Nanobody substitutions against a tail assembly protein

Target, a tail assembly protein or possibly one domain of it: MNTFTVNGKEYKAKAFDFNLVCDLEDMGISLEQAGKKPMSMVRAYFGLCAEKGIKFAGKEMEAHIIGGGTFDDIMSAISDEMEKSDFFRSLKKKAETEDAENQTEAK

Starting nanobody: QVQLVESGGGLVQVGGSLRLSCVVSGSYIGMATLGWYRQAPGKRREMVADINPIGRTNYAGSVKGRFTISRDNAKKTSYLQMNNVKPEDTGVYYCRLEGLYIYWGQGTQVTVSS

Folding the sequences together gives this model.
């Protein structure tokens, strides 16, 4: 069971399935933006895992960091779920194939 | 402490191939964009390729069709496969990690000889 700790409380990491991706997009986080907006991504993902809104998630993350915590645990959990996900793996493989084919076709 | 260590640089003949590796330690890379930049003498450091967390890639026009970036998150490693190299590919190649912060490697020299 993949878990992470925020502000002294343990949460279950959500799987990176189609519904999670859609939930993130509904919260304004696209998969293409995930690497460019890491704090927003963490806040959105944590809010979903805690089953609360982004306001709660933001306040808890802030308290966590002020209290000496780091982003390492939740980012590790996110990375692990991304790696486990057959859905997400399939998206990555398709994108890499398309980019390679476009690169070859352009020459 | 986050460290990026490049390897695989060296001398390569025009038209040849070379594979660069960048191993990341001290950080998780799953949410990071990984990139390769290069700098020739007297020139600005320029983007060569990057790959985002979902596997989308971007390439400089000058390397399109010849170079391929990839990532292995389990090994915390980014790769740059350089094929059909040209004299203008000569330079110091830097690995870049863009996550919560931006980190750079120390660079590895690639020299293309005829």
């Amino acid at each position: 069971m993949n878990t992470f700790t925020v502000n002294g409380k343990e949460y279950k990491a959500k799987a990176f399935d189609f519904n999670l991706v859609c939930d993130l997009e509904d919260m304004g986080i696209s998969l293409e933006q995930a690497g460019k907006k890491p704090m927003s991504m963490v806040r959105a993902y944590f809010g979903l895992c805690a089953e609360k809104g982004i306001k709660f998630a933001g306040k808890e993350m802030e308290a966590h960091i002020i209290g000496g915590g780091t982003f390492d645990d939740i980012m590790s959990a996110i990375s692990d779920e991304m790696e486990k996900s057959d859905f997400f793996r399939s998206l990555k493989k398709k994108a890499e194939t398309e980019d390679a084919e476009n690169q070859t076709e352009a020459k | 402490q986050v460290q990026l260590v490049e390897s695989g640089g060296g001398l390569v003949q025009v038209g040849g191939s070379l594979r660069l590796s960048c191993v990341v330690s001290g950080s998780y890379i799953g949410m990071a964009t990984l990139g390769w930049y290069r700098q020739a003498p007297g020139k600005r450091r320029e983007m060569v390729a990057d790959i985002n967390p979902i596997g989308r890639t971007n390439y400089a026009g000058s390397v399109k069709g010849r170079f391929t970036i990839s990532r292995d998150n389990a090994k915390k490693t980014s790769y740059l496969q350089m094929n059909n190299v040209k004299p203008e590919d000569t330079g110091v190649y830097y690995c870049r990690l863009e996550g919560l912060y931006i980190y750079w490697g120390q660079g590895t020299q690639v020299t293309v000889s005829s």

The site is a helical surface of the target, drawn from residues 31–42 and 71–106, where nonpolar and charged side chains mix. Numbering runs sequentially along each chain, with no antibody scheme. All structures and binding outcomes here are a model's predictions, not measurements. The starting nanobody, which the model cannot place reliably on the target, is the first working design.

Round 1. G55W, in CDR2, leaves the predicted chance of binding about the same. Tryptophan offers a broad ring where glycine has no side chain, but the placement stays uncertain, so there are no contacts to interpret. The substitution is not kept.

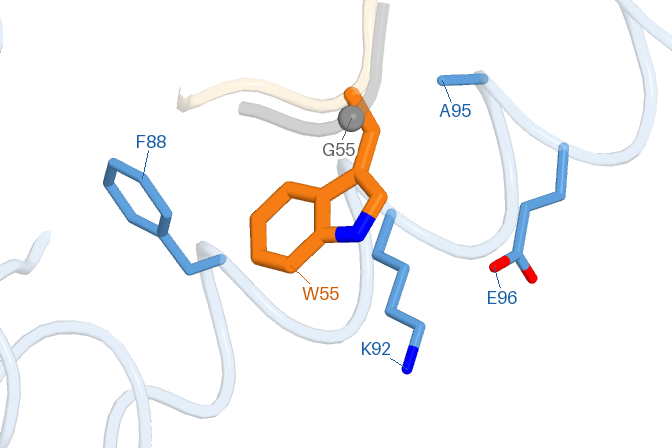
G55W near target F88, K92, A95 and E96, with the old side chain in gray, the new one in orange and target residues in blue. Only one of the repeated predictions is pictured each time, with dashes for its possible hydrogen bonds; a bond that most other predictions lack is treated as absent in the text.

Round 2. L100F, in CDR3, is level with the working design by the score. The model now places the phenylalanine against target P38, M39, V42, F71 and M75. This nonpolar patch is a chemically reasonable home for a ring, yet no advantage follows, and L100 stays.

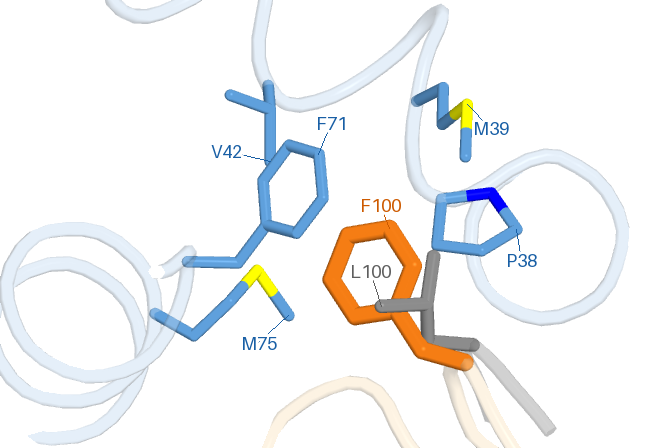
L100F with target P38, M39, V42, F71 and M75.

Round 3. Y28H, in CDR1, makes no appreciable difference to the prediction. One polar ring replaces another, and the nanobody has no dependable position with either. The working design is unchanged.

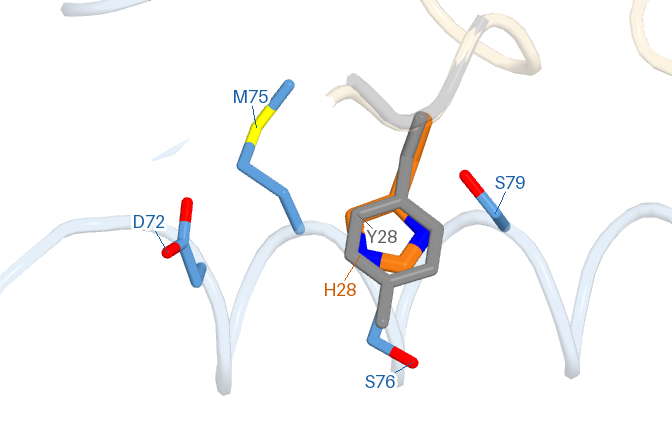
Y28H near target D72, M75, S76 and S79.

Round 4. With Y28S, the nanobody is more likely to bind, by the model. Where the tyrosine had no reliable placement, the serine rests against target S76 and hydrogen-bonds to S79. A small polar residue probably lets CDR1 approach this helix more closely than a ring does. S28 enters the working design.

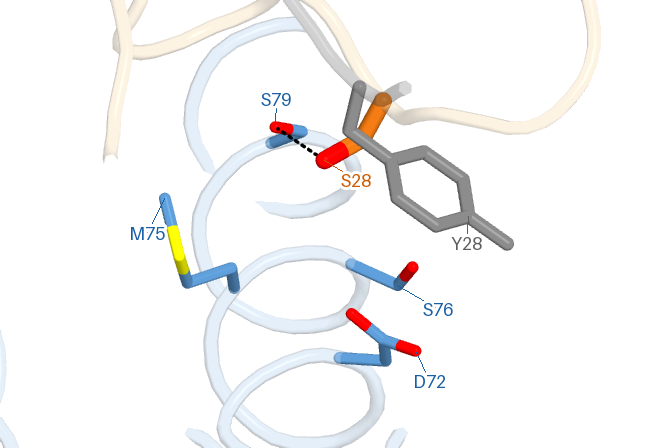
Y28S with target D72, M75, S76 and S79.

Round 5. G99L, in CDR3, is superior by the score and is kept. The glycine only grazed target G35 and P38, while leucine lies against M75, a nonpolar pairing that may explain the gain. Elsewhere, binder M31 forms a backbone-to-backbone hydrogen bond with target G35, binder N52 meets target E32, and binder E98 meets target K36. Binder R56 loses a salt bridge to target E32.

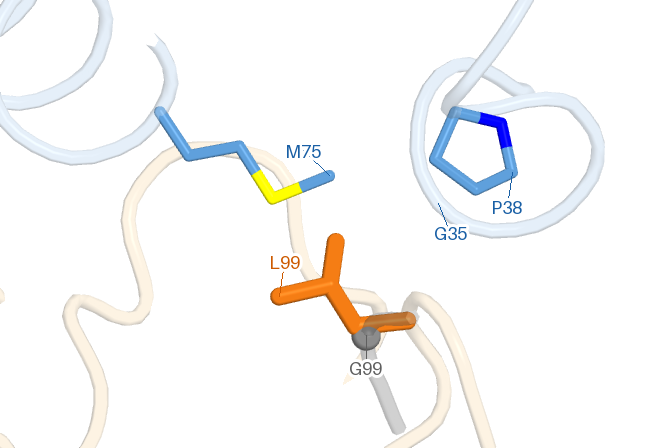
G99L with target G35, P38 and M75.

Round 6. G55W, now on the Y28S/G99L background, makes binding more likely in the model and is carried forward. Glycine's faint contact with target A95 and D99 gives way to a ring against F88 and K92, whose long side chain offers nonpolar surface. Binder M31 reaches target V42. Binder Y59 takes over contact with target D99 from binder R56 and T57, and R56 also leaves target A95. The contrast with round 1 suggests that tryptophan helps only once other residues have settled the nanobody in place.

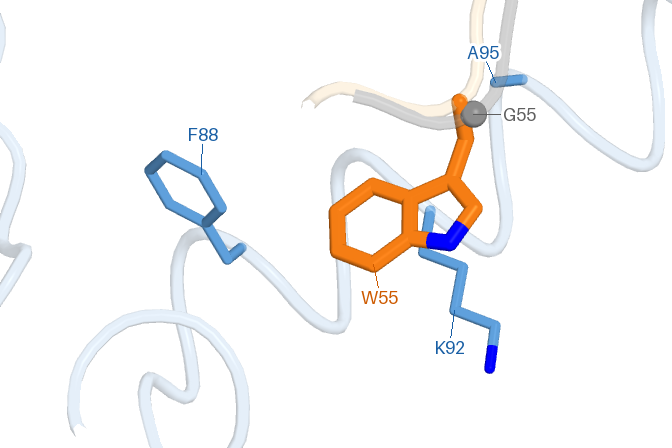
G55W with target F88, K92 and A95.

Round 7. R56G, in CDR2, is inferior by the score. The arginine forms a salt bridge with target E98, whereas glycine holds no lasting contact, and binder Y59 also loses a hydrogen bond to target Q103. Removing a positive charge beside an acidic surface is the likely cost. R56 stays.

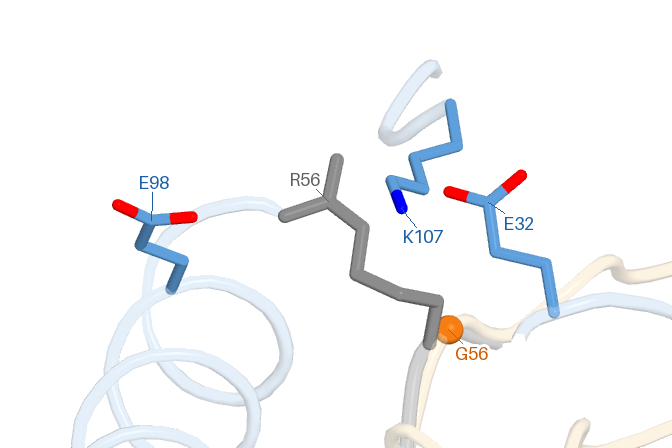
R56G near target E32, E98 and K107.

Round 8. L99E leaves the nanobody less likely to bind, by the model. Both side chains touch target M75, so the contacts alone do not explain the decline. Presumably a carboxylate is poorly suited to the nonpolar methionine. The working design retains leucine.

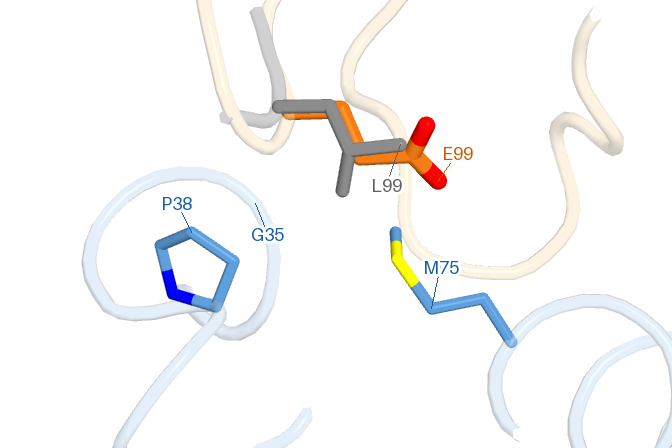
L99E with target G35, P38 and M75.

Round 9. By the score, S28H is inferior and is set aside. Histidine still touches target S76 but lacks the serine's hydrogen bonds to S79 and the M75 backbone, which again points to a need for a small polar residue. The wider interface shifts too: binder Y59 and G65 let go of target Q103, while binder T68, N73 and L99 pick up target Q103, E83 and P38, respectively.

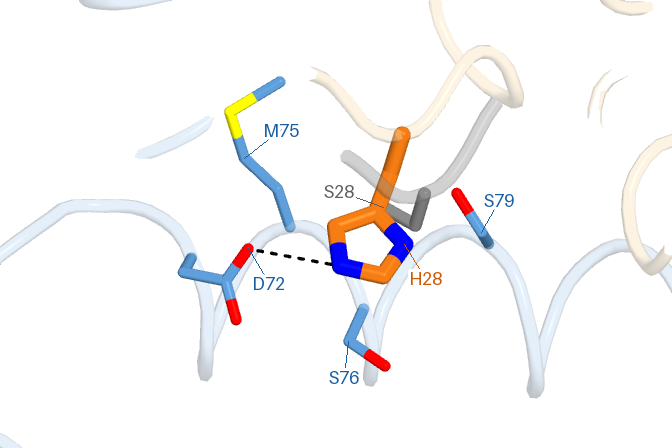
S28H with target D72, M75, S76 and S79.

Round 10. G30I, in CDR1, makes the nanobody far less likely to bind, by the model, and is discarded. Isoleucine touches target S79, M82, E83 and F88, but the glycine's backbone hydrogen bond to S79 disappears. Binder S28 loses its hold on target M75 and S76, and binder M31 leaves target P38. The added bulk appears to push the loop out of position, outweighing the new contacts.

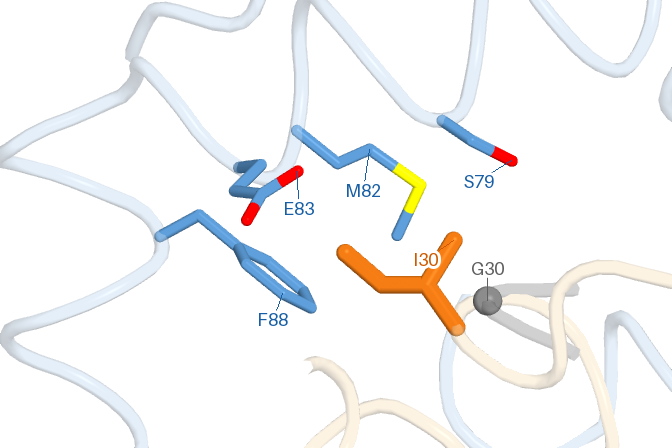
G30I with target S79, M82, E83 and F88.

Round 11. T33I, also in CDR1, is superior by the score. Threonine only brushed target E32, whereas isoleucine sits against K36. The slightly larger, wholly nonpolar side chain plausibly suits the hydrocarbon stretch of that lysine. I33 joins the working design.

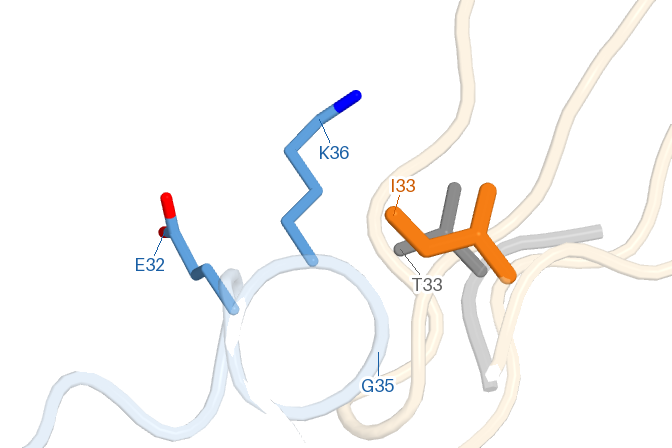
T33I with target E32, G35 and K36.

Round 12. With R56D, binding is less likely in the model. In the current structure the arginine lies against target E32 and forms a salt bridge with it. Aspartate puts a negative charge beside that glutamate, probably turning attraction into repulsion. Arginine is retained.

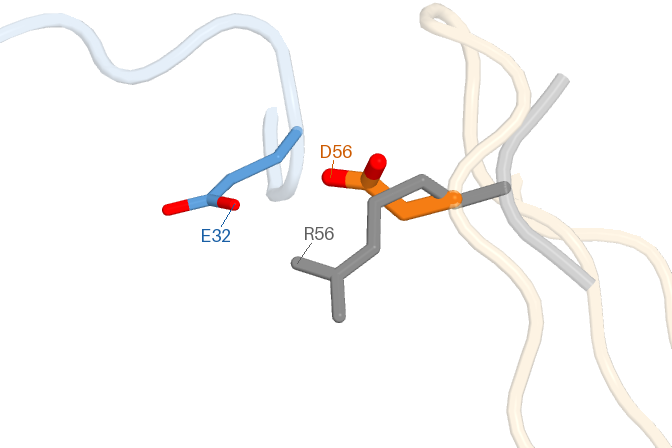
R56D beside target E32.

Round 13. P53L, in CDR2, yields a design that is superior by the score, and it is adopted. Proline was only loosely near target L31, E32, A34 and F88, while leucine makes firm contact with A34. Binder I33 also gains target G35, although binder M31 loses its backbone bond to that glycine and binder N52 no longer lies against target E32. A closer nonpolar fit may be responsible, as may a loop freed from proline's constraint.

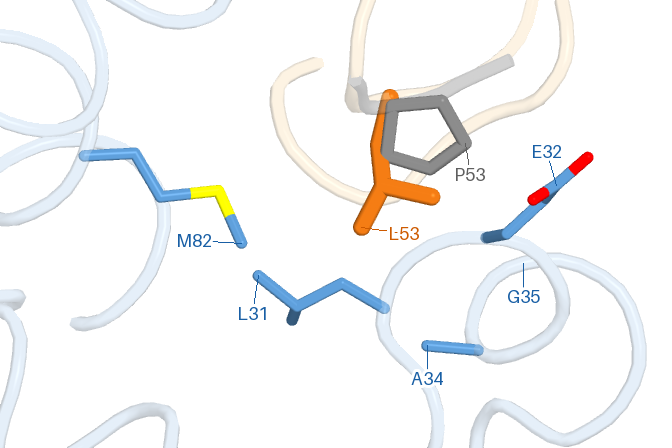
P53L with target L31, E32, A34, G35 and M82.

Round 14. R56K is about as likely to bind as the working design, by the model. Arginine now bridges both target E32 and E98, while lysine pairs with E32 alone. Taken with the glycine and aspartate results, this suggests that the positive charge matters more than the second bridge. With nothing gained, R56 remains.

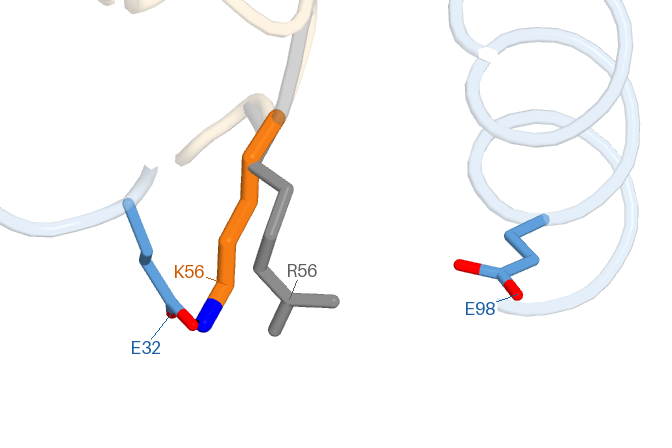
R56K with target E32 and E98.

Round 15. G30L is far inferior by the score. Leucine touches target S79 but gives up the glycine's backbone hydrogen bond to it. Binder S28, K64 and E98 also lose their close fit against target S76, A106 and K36, respectively. Two differently branched side chains now share this result, which implies there is little room here. Glycine stays.

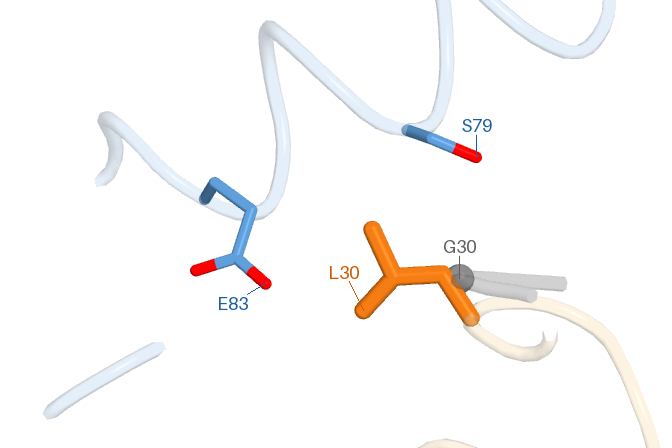
G30L with target S79 and E83.

Round 16. I54M, in CDR2, lowers the modelled likelihood of binding and is dropped. Both residues contact target L31 and F88, and methionine trades E32 for L91. That exchange does not obviously explain the result, though the compact, branched isoleucine may fit better than a flexible chain.

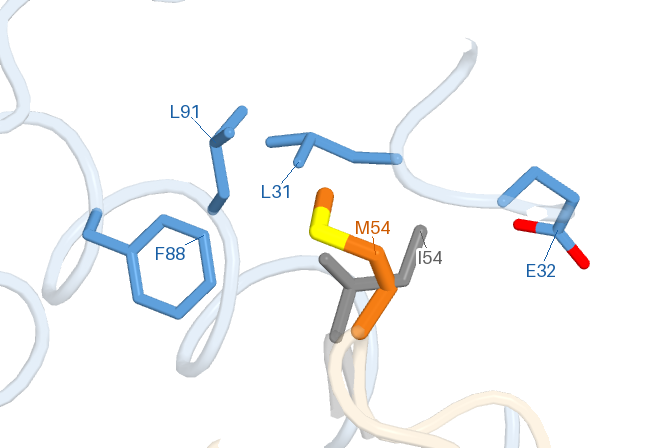
I54M with target L31, E32, F88 and L91.

Round 17. The W55E variant is less likely to bind, by the model. Glutamate keeps contact with target K92 and adds a salt bridge to it, but leaves F88 and sits near the like-charged E96. Binder Y59 also loses target D99, and binder K64 loses target A106. The new ion pair seemingly cannot make up for the missing ring and the nearby repulsion. W55 is kept.

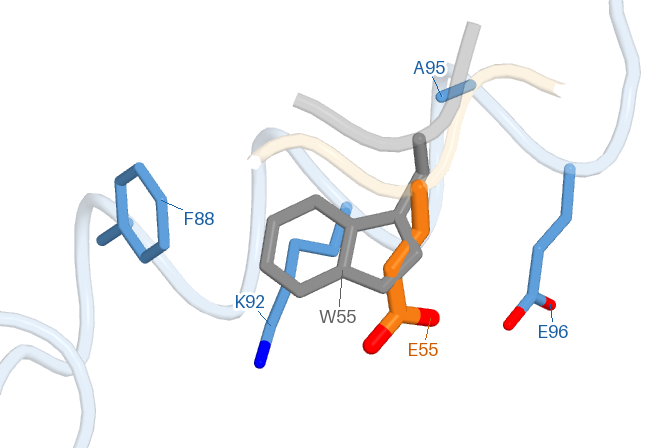
W55E with target F88, K92, A95 and E96.

Round 18. I29L, in CDR1, comes out roughly even by the score. Either isomer only skims target S79, so this side chain probably contributes little directly. Binder S28 loses its hydrogen bond to target S79 without a clear penalty. The working design keeps I29.

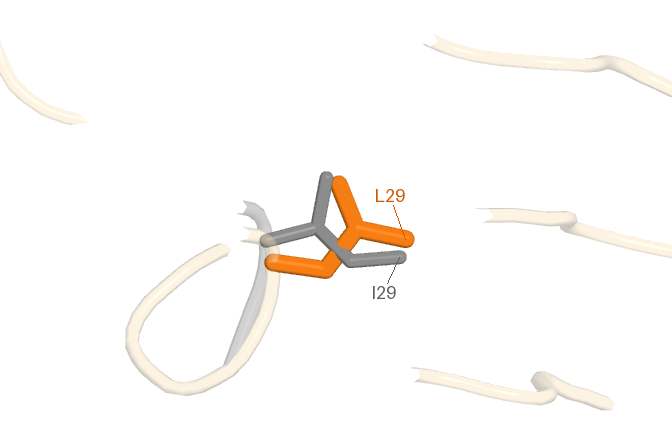
I29L, with no target residue near enough to be drawn.

The best design overall is Y28S/T33I/P53L/G55W/G99L. The model places it confidently and rates it far more likely to bind than the starting nanobody.

Final nanobody: QVQLVESGGGLVQVGGSLRLSCVVSGSSIGMAILGWYRQAPGKRREMVADINLIWRTNYAGSVKGRFTISRDNAKKTSYLQMNNVKPEDTGVYYCRLELLYIYWGQGTQVTVSS

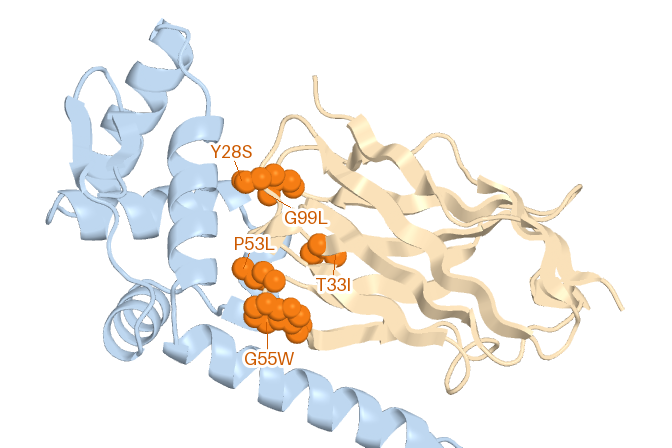
The final complex, with the target in pale blue, the binder in pale orange and side chains that differ from the start as orange spheres.

Against this target, the predictions favor a CDR1 that stays compact beside the helix bearing target M75, S76 and S79: a small hydrogen-bonding serine at binder position 28 and glycine at 30. Nonpolar side chains are favored around it, with binder I33 against target G35 and K36, and binder L99 against target M75. Binder M31 and L100 cover the nonpolar patch around target P38 and M75, although M31 is never varied and phenylalanine at 100 brings no gain in its one early test.

In CDR2, the predictions favor three nonpolar residues followed by a positive one: leucine at 53 for target A34, isoleucine at 54 for target L31 and F88, tryptophan at 55 for target F88 and K92, and arginine or lysine at 56 facing target E32. The final model also pairs binder E98 with target K36 and has binder T57, Y59, K64 and G65 along target D99, Q103 and A106, but no substitution tests these. The predictions argue most strongly against bulk at binder position 30, and also against a ring at 28, methionine at 54, loss of the positive charge at 56, and an acidic side chain at 55, 56 or 99.